Interviewer: A helical methionine stands out at this site on the phosphocarrier protein HPr from Clostridiaceae.

The target sequence is: MIRKEFVIRNELGLHSRAAALFVKTTNKFMSDIFIERQDEKVNAKSIMGIMALGISKNSKITIVIDGPDEMEAIKALEKVINEDLLNL

The starting nanobody, numbered sequentially like the target, is: EVQLVESGGGLVQAGDSLRLSCTASGRTSSIKIMAWFRQAPGKEREFVSVIVRVNGYTDYADSVRGRFSISADSAKNTVYLQMNSLKPEDTAVYYCAVNILLKGLGNNPADYFDHWGQGTQVTVSS

Modelled complex:
């Protein structure tokens, strides 16, 4: 199990096409992936769940990954959050 | 327990506008997202629009983007759908839906919503 904190820096946060790219990435992996914020925990593979958290630019989130490919998943999500979302 | 009541449907001509309302009652403080779906005869229920309660973020199906507008009045626990430039293809029963639990596991948007209204008919004639 991996837990890592991220700050969302892109203008859209995790809404619109940014949420779509994020969910496309999380769905590539067999591991369970969750986003935690404050007292809420959502399935990071569900676009409606992510949108319900209201994640905007400069939000802090924790990503929880648990499964056989968790190391590959965290590397892919680091790239998405820190690179790909900024180029949308 | 949450109860949803839609209103505002009717028969209109292509190019007309309608405004739908959905009022939530009961344990409404737990509502996280509010949405509109529609179902045309012989088709599956499809996503129309969503509003996120915590920050007011909205999204739309591509088929209605630019023509429909979702809004909310949190004091009245009411969500609205302003439908402009209506087309015959918009003919459907329109449903209001809410999600209270954030434990959605499916990727189908409709499966994420756990409370639904009874629907209001919108008919657009050419």
């Amino acid at each position: 199990m991996i837990r890592k904190e991220f700050v969302i820096r892109n203008e859209l946060g995790l809404h619109s096409r940014a949420a779509a790219l994020f969910v496309k990435t999380t769905n590539k992996f067999m591991s369970d992936i969750f986003i935690e914020r404050q007292d809420e925990k959502v399935n990071a593979k569900s676009i409606m769940g992510i949108m319900a958290l209201g994640i905007s630019k400069n939000s802090k989130i924790t990503i929880v990954i648990d499964g056989p490919d968790e190391m590959e998943a965290i590397k892919a999500l680091e790239k998405v959050i820190n690179e790909d979302l900024l180029n949308l | 327990e949450v109860q949803l009541v839609e209103s505002g449907g009717g028969l209109v001509q292509a190019g007309d506008s309608l405004r739908l309302s959905c009022t939530a009652s009961g344990r409404t403080s737990s509502i996280k997202i509010m949405a509109w779906f529609r179902q045309a005869p012989g088709k599956e229920r499809e996503f129309v629009s969503v509003i996120v309660r915590v920050n007011g973020y909205t999204d739309y199906a591509d088929s209605v983007r630019g023509r429909f507008s979702i809004s909310a009045d949190s004091a009245k626990n009411t969500v609205y759908l302003q439908m402009n430039s209506l087309k015959p293809e918009d003919t459907a029963v329109y449903y209001c839906a809410v999600n209270i639990l954030l434990k959605g596991l499916g990727n189908n948007p409709a499966d994420y919503f756990d409370h639904w209204g009874q629907g209001t008919q919108v008919t657009v004639s050419s």

How do they meet?

Designer: Every structure and outcome here is computed, with no binding measurements behind it. That methionine, the target's Met48, is surrounded by the binder's Ile33, Phe47, Pro109, Tyr112 and Phe113. The binder's Lys32 forms a salt bridge with target Glu40.

Interviewer: What do the binder mutations Pro109Lys and Tyr112Arg do in CDR3?

Designer: Predicted affinity falls. Both original residues rest against target Met48, and this design has no reliable pose. Charged side chains probably suit that nonpolar surface poorly.

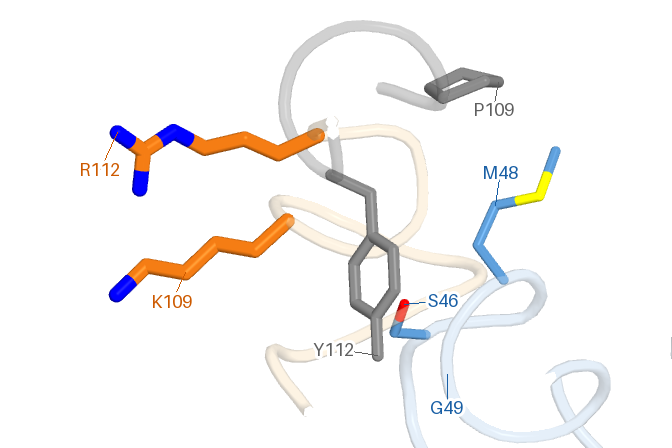
Tyr112Arg and Pro109Lys overlaid on the earlier pose, old side chains gray and new orange, with target Ser46, Met48 and Gly49 in blue. In every panel, a dashed line is a polar contact in that particular model; the text goes by what most predictions agree on, which may be fewer bonds.

Interviewer: And Ile33Val, Tyr57Gln and Tyr112Thr?

Designer: They lower predicted affinity, so the start stands. Ile33 and Tyr112 cover target Met48, while Tyr57 meets target His15. Smaller replacements may bury less surface, though their placement is uncertain.

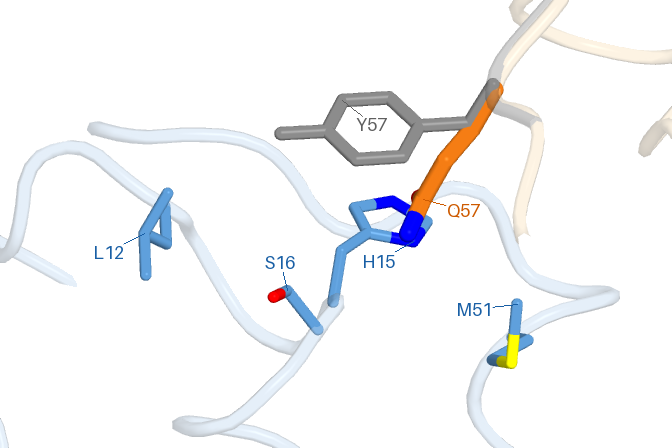
Tyr57Gln overlaid on the earlier pose, near target His15, Ser16 and Met51.

Interviewer: What about Val54Arg with Tyr112Phe?

Designer: Predicted affinity rises, making this the best design so far. In CDR2, valine only grazes the target, whereas arginine makes a salt bridge to its Glu40 and hydrogen bonds to its Gln38 and Leu53 backbone, despite its positive Arg37 nearby. Phe112 keeps target Met48 and Gly49 and adds Ala52. Either mutation could be responsible, and both carry forward.

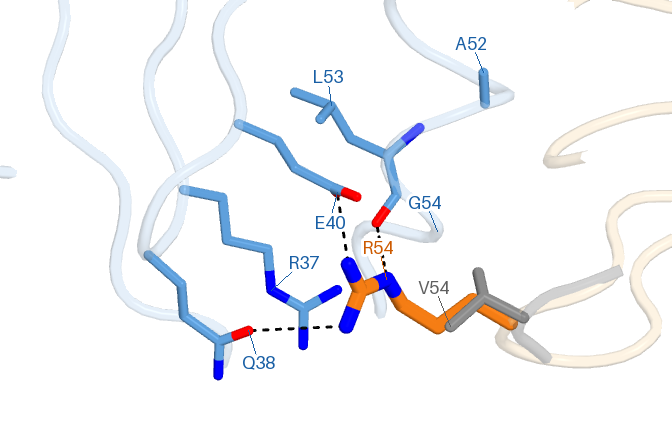
Val54Arg with target Arg37, Gln38, Glu40 and Leu53.

Interviewer: How do Arg54Val, Ile100Gly and Asn107Asp fare?

Designer: Predicted affinity falls sharply, and no dependable pose emerges. Losing arginine's bridge to target Glu40 is a plausible cause, but the CDR3 mutations may also matter, although those positions have little target contact.

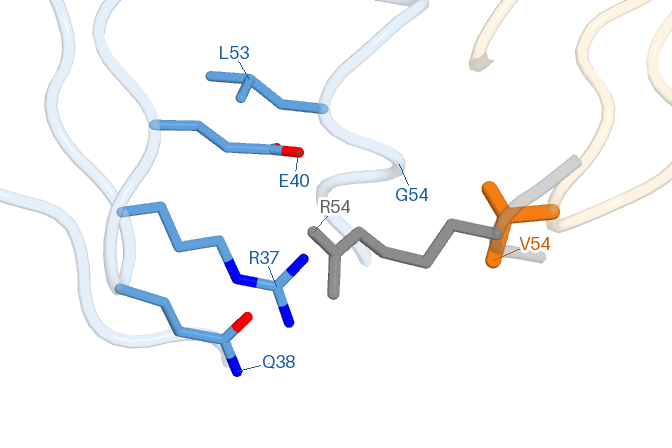
Arg54Val with target Arg37, Gln38 and Glu40.

Interviewer: Leu105Thr alone?

Designer: It raises predicted affinity and joins the best design so far. Either side chain merely brushes target Asn43, so local contacts don't explain the gain. Elsewhere, Ile33 and Val50 gain target Met48, Lys32 gains target Ala52, and Ile33 loses target Met51.

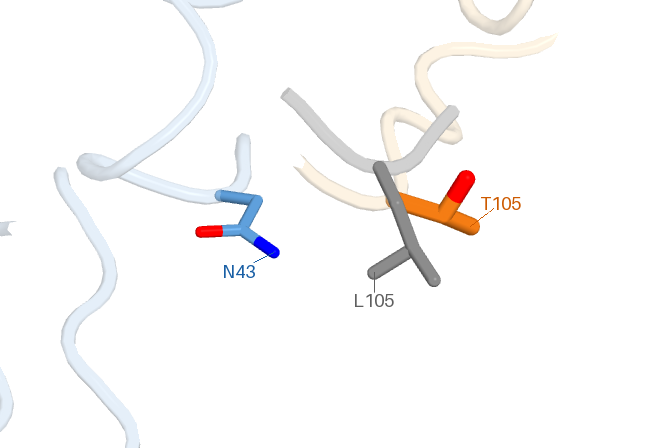
Leu105Thr beside target Asn43.

Interviewer: What about its CDR3 neighbor, Gly104Leu?

Designer: Predicted affinity drops steeply. Glycine skims target Asn43 and Ser46; leucine skims only Asn43, and Lys32 leaves target Ala52. The added bulk apparently finds nothing to grip in this pose.

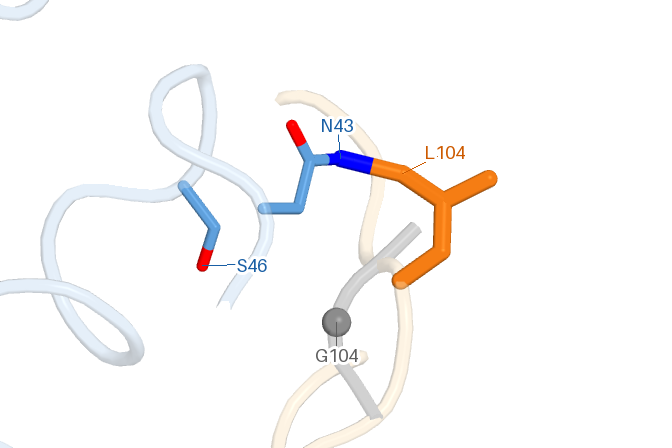
Gly104Leu with target Asn43 and Ser46.

Interviewer: And Tyr57Trp, Gly104Leu and Asn107Ser together?

Designer: There is a large fall in predicted affinity. Trp57 reaches target Leu14 and Ile55 but gives up tyrosine's contacts with target Ser16 and Met51. Leu104 finds target Phe34, Lys41 and Val42. Lost hydrogen bonds, including those from binder positions 107 and 55 to target Asn27 and His15, may outweigh that packing.

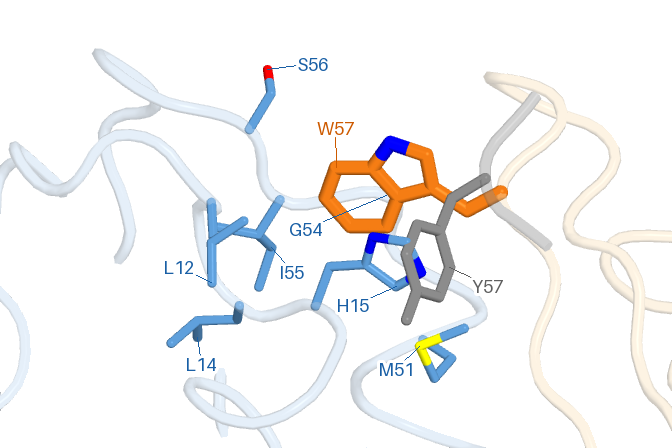
Tyr57Trp with target Leu14, His15, Met51 and Ile55.

Interviewer: Asn107Ser by itself?

Designer: Predicted affinity is essentially unchanged, and Asn107 stays. Serine drops the hydrogen bond to target Asn27 and only grazes target Lys45, so that bond seems dispensable here.

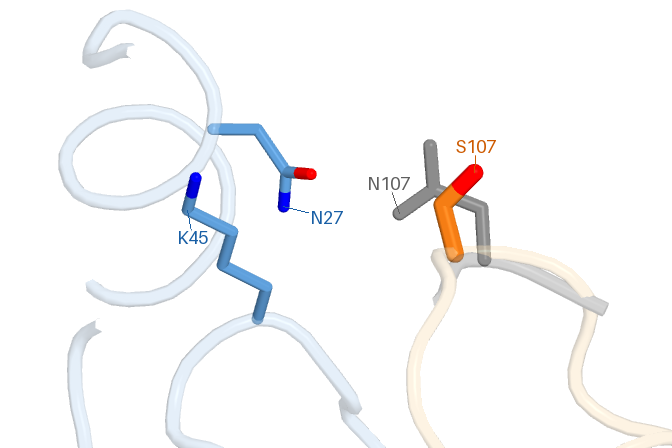
Asn107Ser with target Asn27 and Lys45.

Interviewer: What happens with Val50Ile, Val52Ile and Asp59Val in CDR2?

Designer: Predicted affinity falls a long way. Both original valines lie against target Met51, with Val50 also on target Met48, while Asp59 hardly reaches Met51. Isoleucines might crowd this patch, but the new pose is too uncertain to tell.

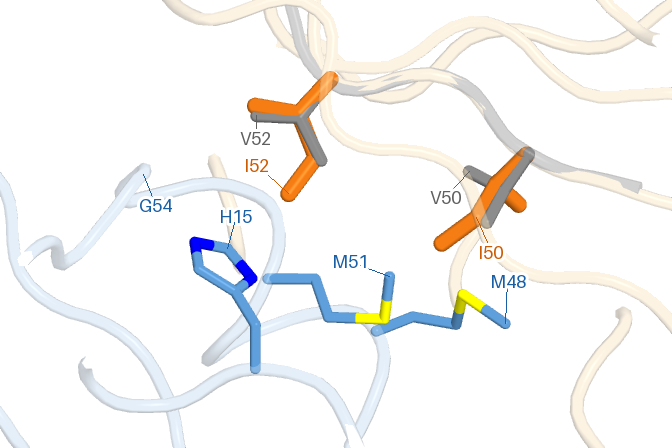
Val52Ile and Val50Ile overlaid on the earlier pose, near target Met48 and Met51.

Interviewer: And just Tyr57Trp with Gly104Leu?

Designer: Predicted affinity falls. Trp57 loses the hydrogen bond to target Ser16 but keeps target Met51, while Leu104 lies on the target's strands and Asn107 bonds to its Asn43. The loss is milder than with Asn107Ser included, suggesting that asparagine's value depends on its surroundings.

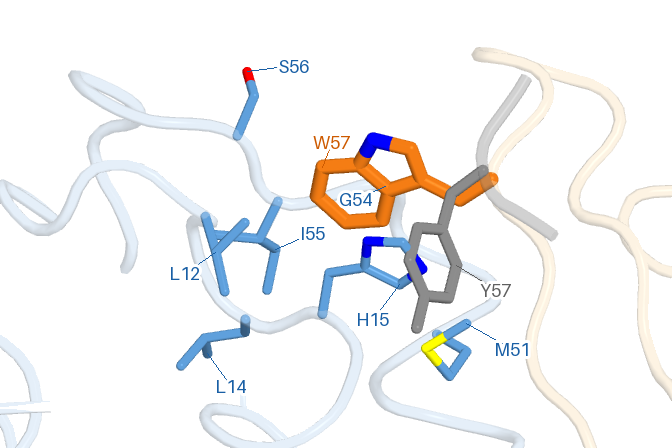
Tyr57Trp with target His15, Met51 and Ser56.

Interviewer: How about Ile33Val, Gly104Ala and Gly106Pro?

Designer: They cut predicted affinity heavily. In CDR1, Val33 keeps target Ala52 but loses target Met48, as does Val50. Positions 104 and 106 touch lightly before and after, though replacing glycines may restrict the loop.

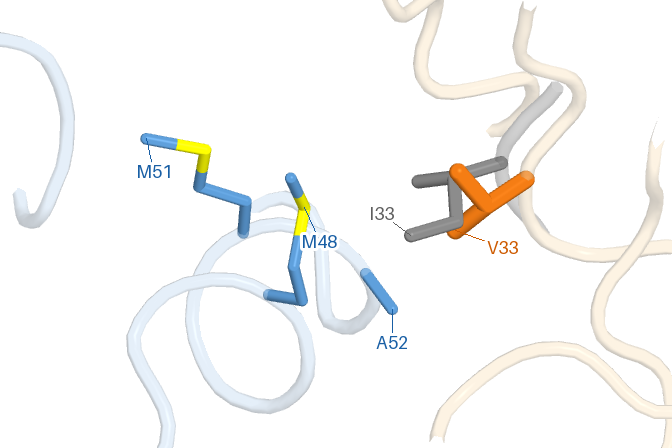
Ile33Val with target Met48, Met51 and Ala52.

Interviewer: What of Ile33Leu, Gly104Leu and Phe112Trp?

Designer: Predicted affinity rises, and all three enter the best design so far. The pose shifts. Where glycine scarcely made contact, Leu104 rests on target Val42 and pairs its backbone with target Lys41 and Asn43, as neighboring strands do. Trp112 keeps target Met48 and trades Gly49 and Ala52 for Ser46. Leu33 largely withdraws, and Lys32 loses its salt bridge. Since Gly104Leu alone is unfavorable, any benefit from it presumably depends on its partners.

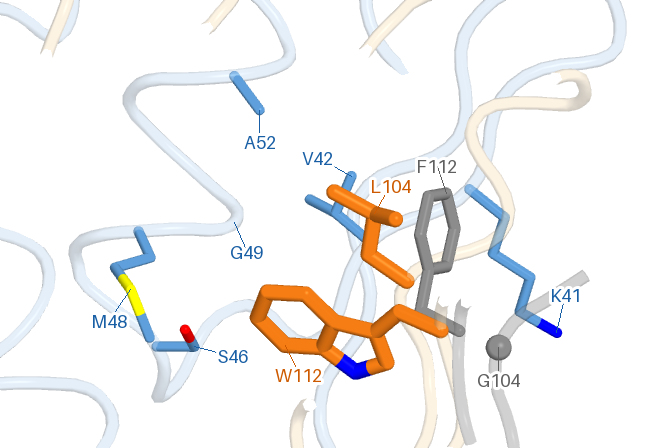
Phe112Trp and Gly104Leu, the old binder overlaid on the new pose, with target Lys41, Val42, Ser46 and Met48.

Interviewer: Leu101Lys with Trp112Ser?

Designer: Predicted affinity falls markedly. Ser112 still meets target Met48 but loses target Ser46, and position 101 goes from brushing target Asp39 to no consistent contact. Several CDR2 contacts also disappear, so the large ring may help hold the shifted pose.

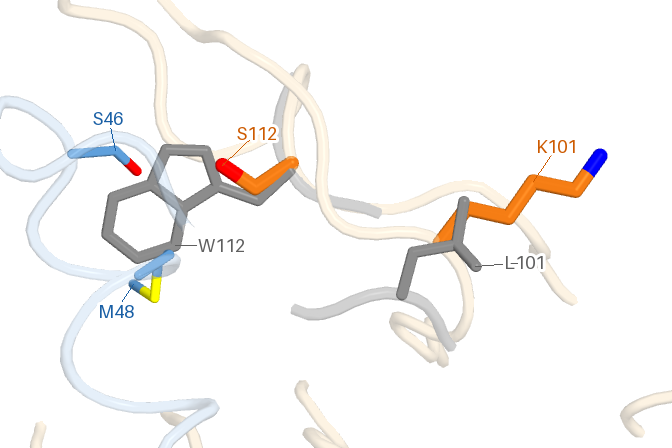
Trp112Ser and Leu101Lys, the old binder overlaid on the new pose, with target Ser46 and Met48.

Interviewer: And Asp59Lys with Leu104Thr?

Designer: A steep fall in predicted affinity follows. The binder moves, with position 59 switching from target Met48 to Met51. Thr104 loses the backbone pairing and the packing on target Val42, hinting that side chains influence whether those backbone bonds form.

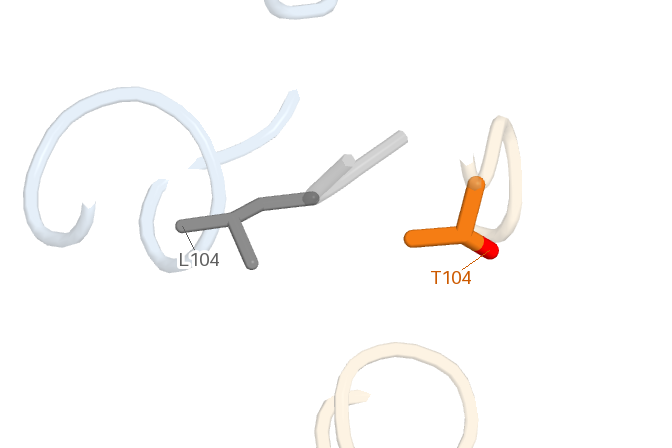
Leu104Thr, the old binder overlaid on the new pose, with no target residue near enough to draw.

Interviewer: What do Arg54Val, Leu102Gly and Leu104Gly do?

Designer: Predicted affinity plunges, leaving no trustworthy pose. Arg54 bridges to target Glu40, and both leucines pack against the target while bonding to its Lys41 backbone. Glycines remove that packing and probably loosen the loop.

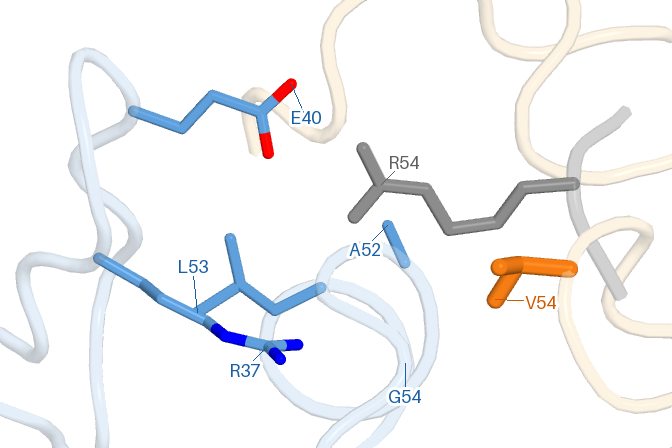
Arg54Val with target Arg37, Glu40 and Leu53.

Interviewer: Leu33Val with Lys103Gly?

Designer: Predicted affinity is much lower, and the placement is unresolved. Leu33 only grazes target Ala52, whereas Lys103 hydrogen bonds to the backbone of target Asp39. That makes Lys103Gly the likelier cause, though it isn't isolated.

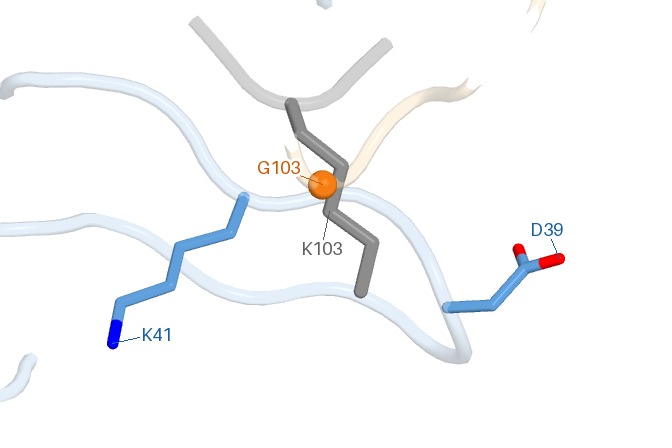
Lys103Gly overlaid on the earlier pose, near target Asp39 and Lys41.

Interviewer: And Val52Trp with Leu101Ile?

Designer: Predicted affinity falls greatly, with no clear pose. Val52 fits against target Ala52, where tryptophan may be too bulky, while Leu101 has only glancing contact with target Asp39.

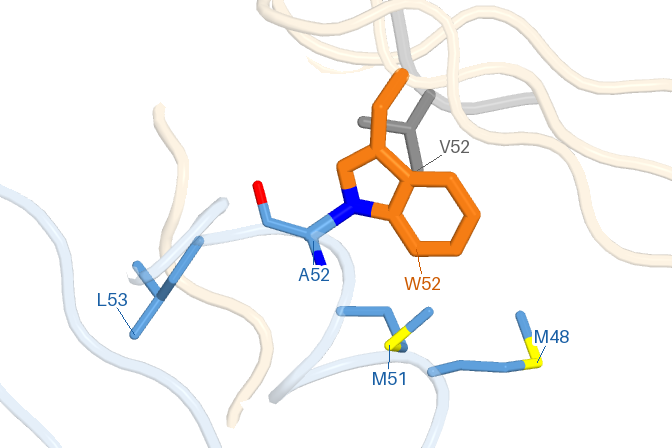
Val52Trp with target Met48, Met51, Ala52 and Leu53.

Interviewer: Which design is best overall?

Designer: The one carrying Ile33Leu, Val54Arg, Gly104Leu, Leu105Thr and Tyr112Trp. Its predicted affinity is far above the start's, and its interface is confidently modelled, with Thr105 now against target Phe34 and Lys41.

Its sequence is: EVQLVESGGGLVQAGDSLRLSCTASGRTSSIKLMAWFRQAPGKEREFVSVIVRRNGYTDYADSVRGRFSISADSAKNTVYLQMNSLKPEDTAVYYCAVNILLKLTGNNPADWFDHWGQGTQVTVSS

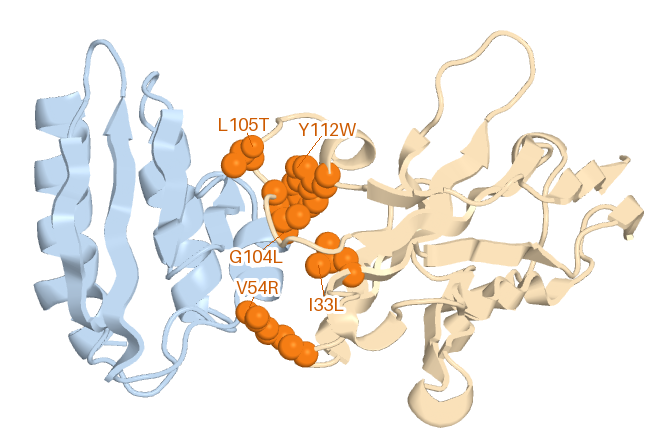
The whole final complex, target pale blue and binder pale orange, with side chains that differ from the start as orange spheres.

Interviewer: So what does this target want from a binder?

Designer: The predictions favor a largely nonpolar cradle for target Met48, including the binder's Phe47, Tyr57, Pro109 and a large aromatic at 112, with compact Val52 against target Ala52. Along the target's strand, they favor leucines at binder positions 102 and 104, which combine packing with backbone hydrogen bonds, flanked by Lys103 and Thr105. Arginine at 54 complements target Glu40.

They disfavor positive charges at binder positions 109 and 112, shrinking 112, enlarging 50 and 52, and introducing glycines into the stretch from 100 to 104. Most of those lessons come from combined mutations, so individual blame is uncertain, and leucine at 104 is favored only alongside Leu33 and Trp112.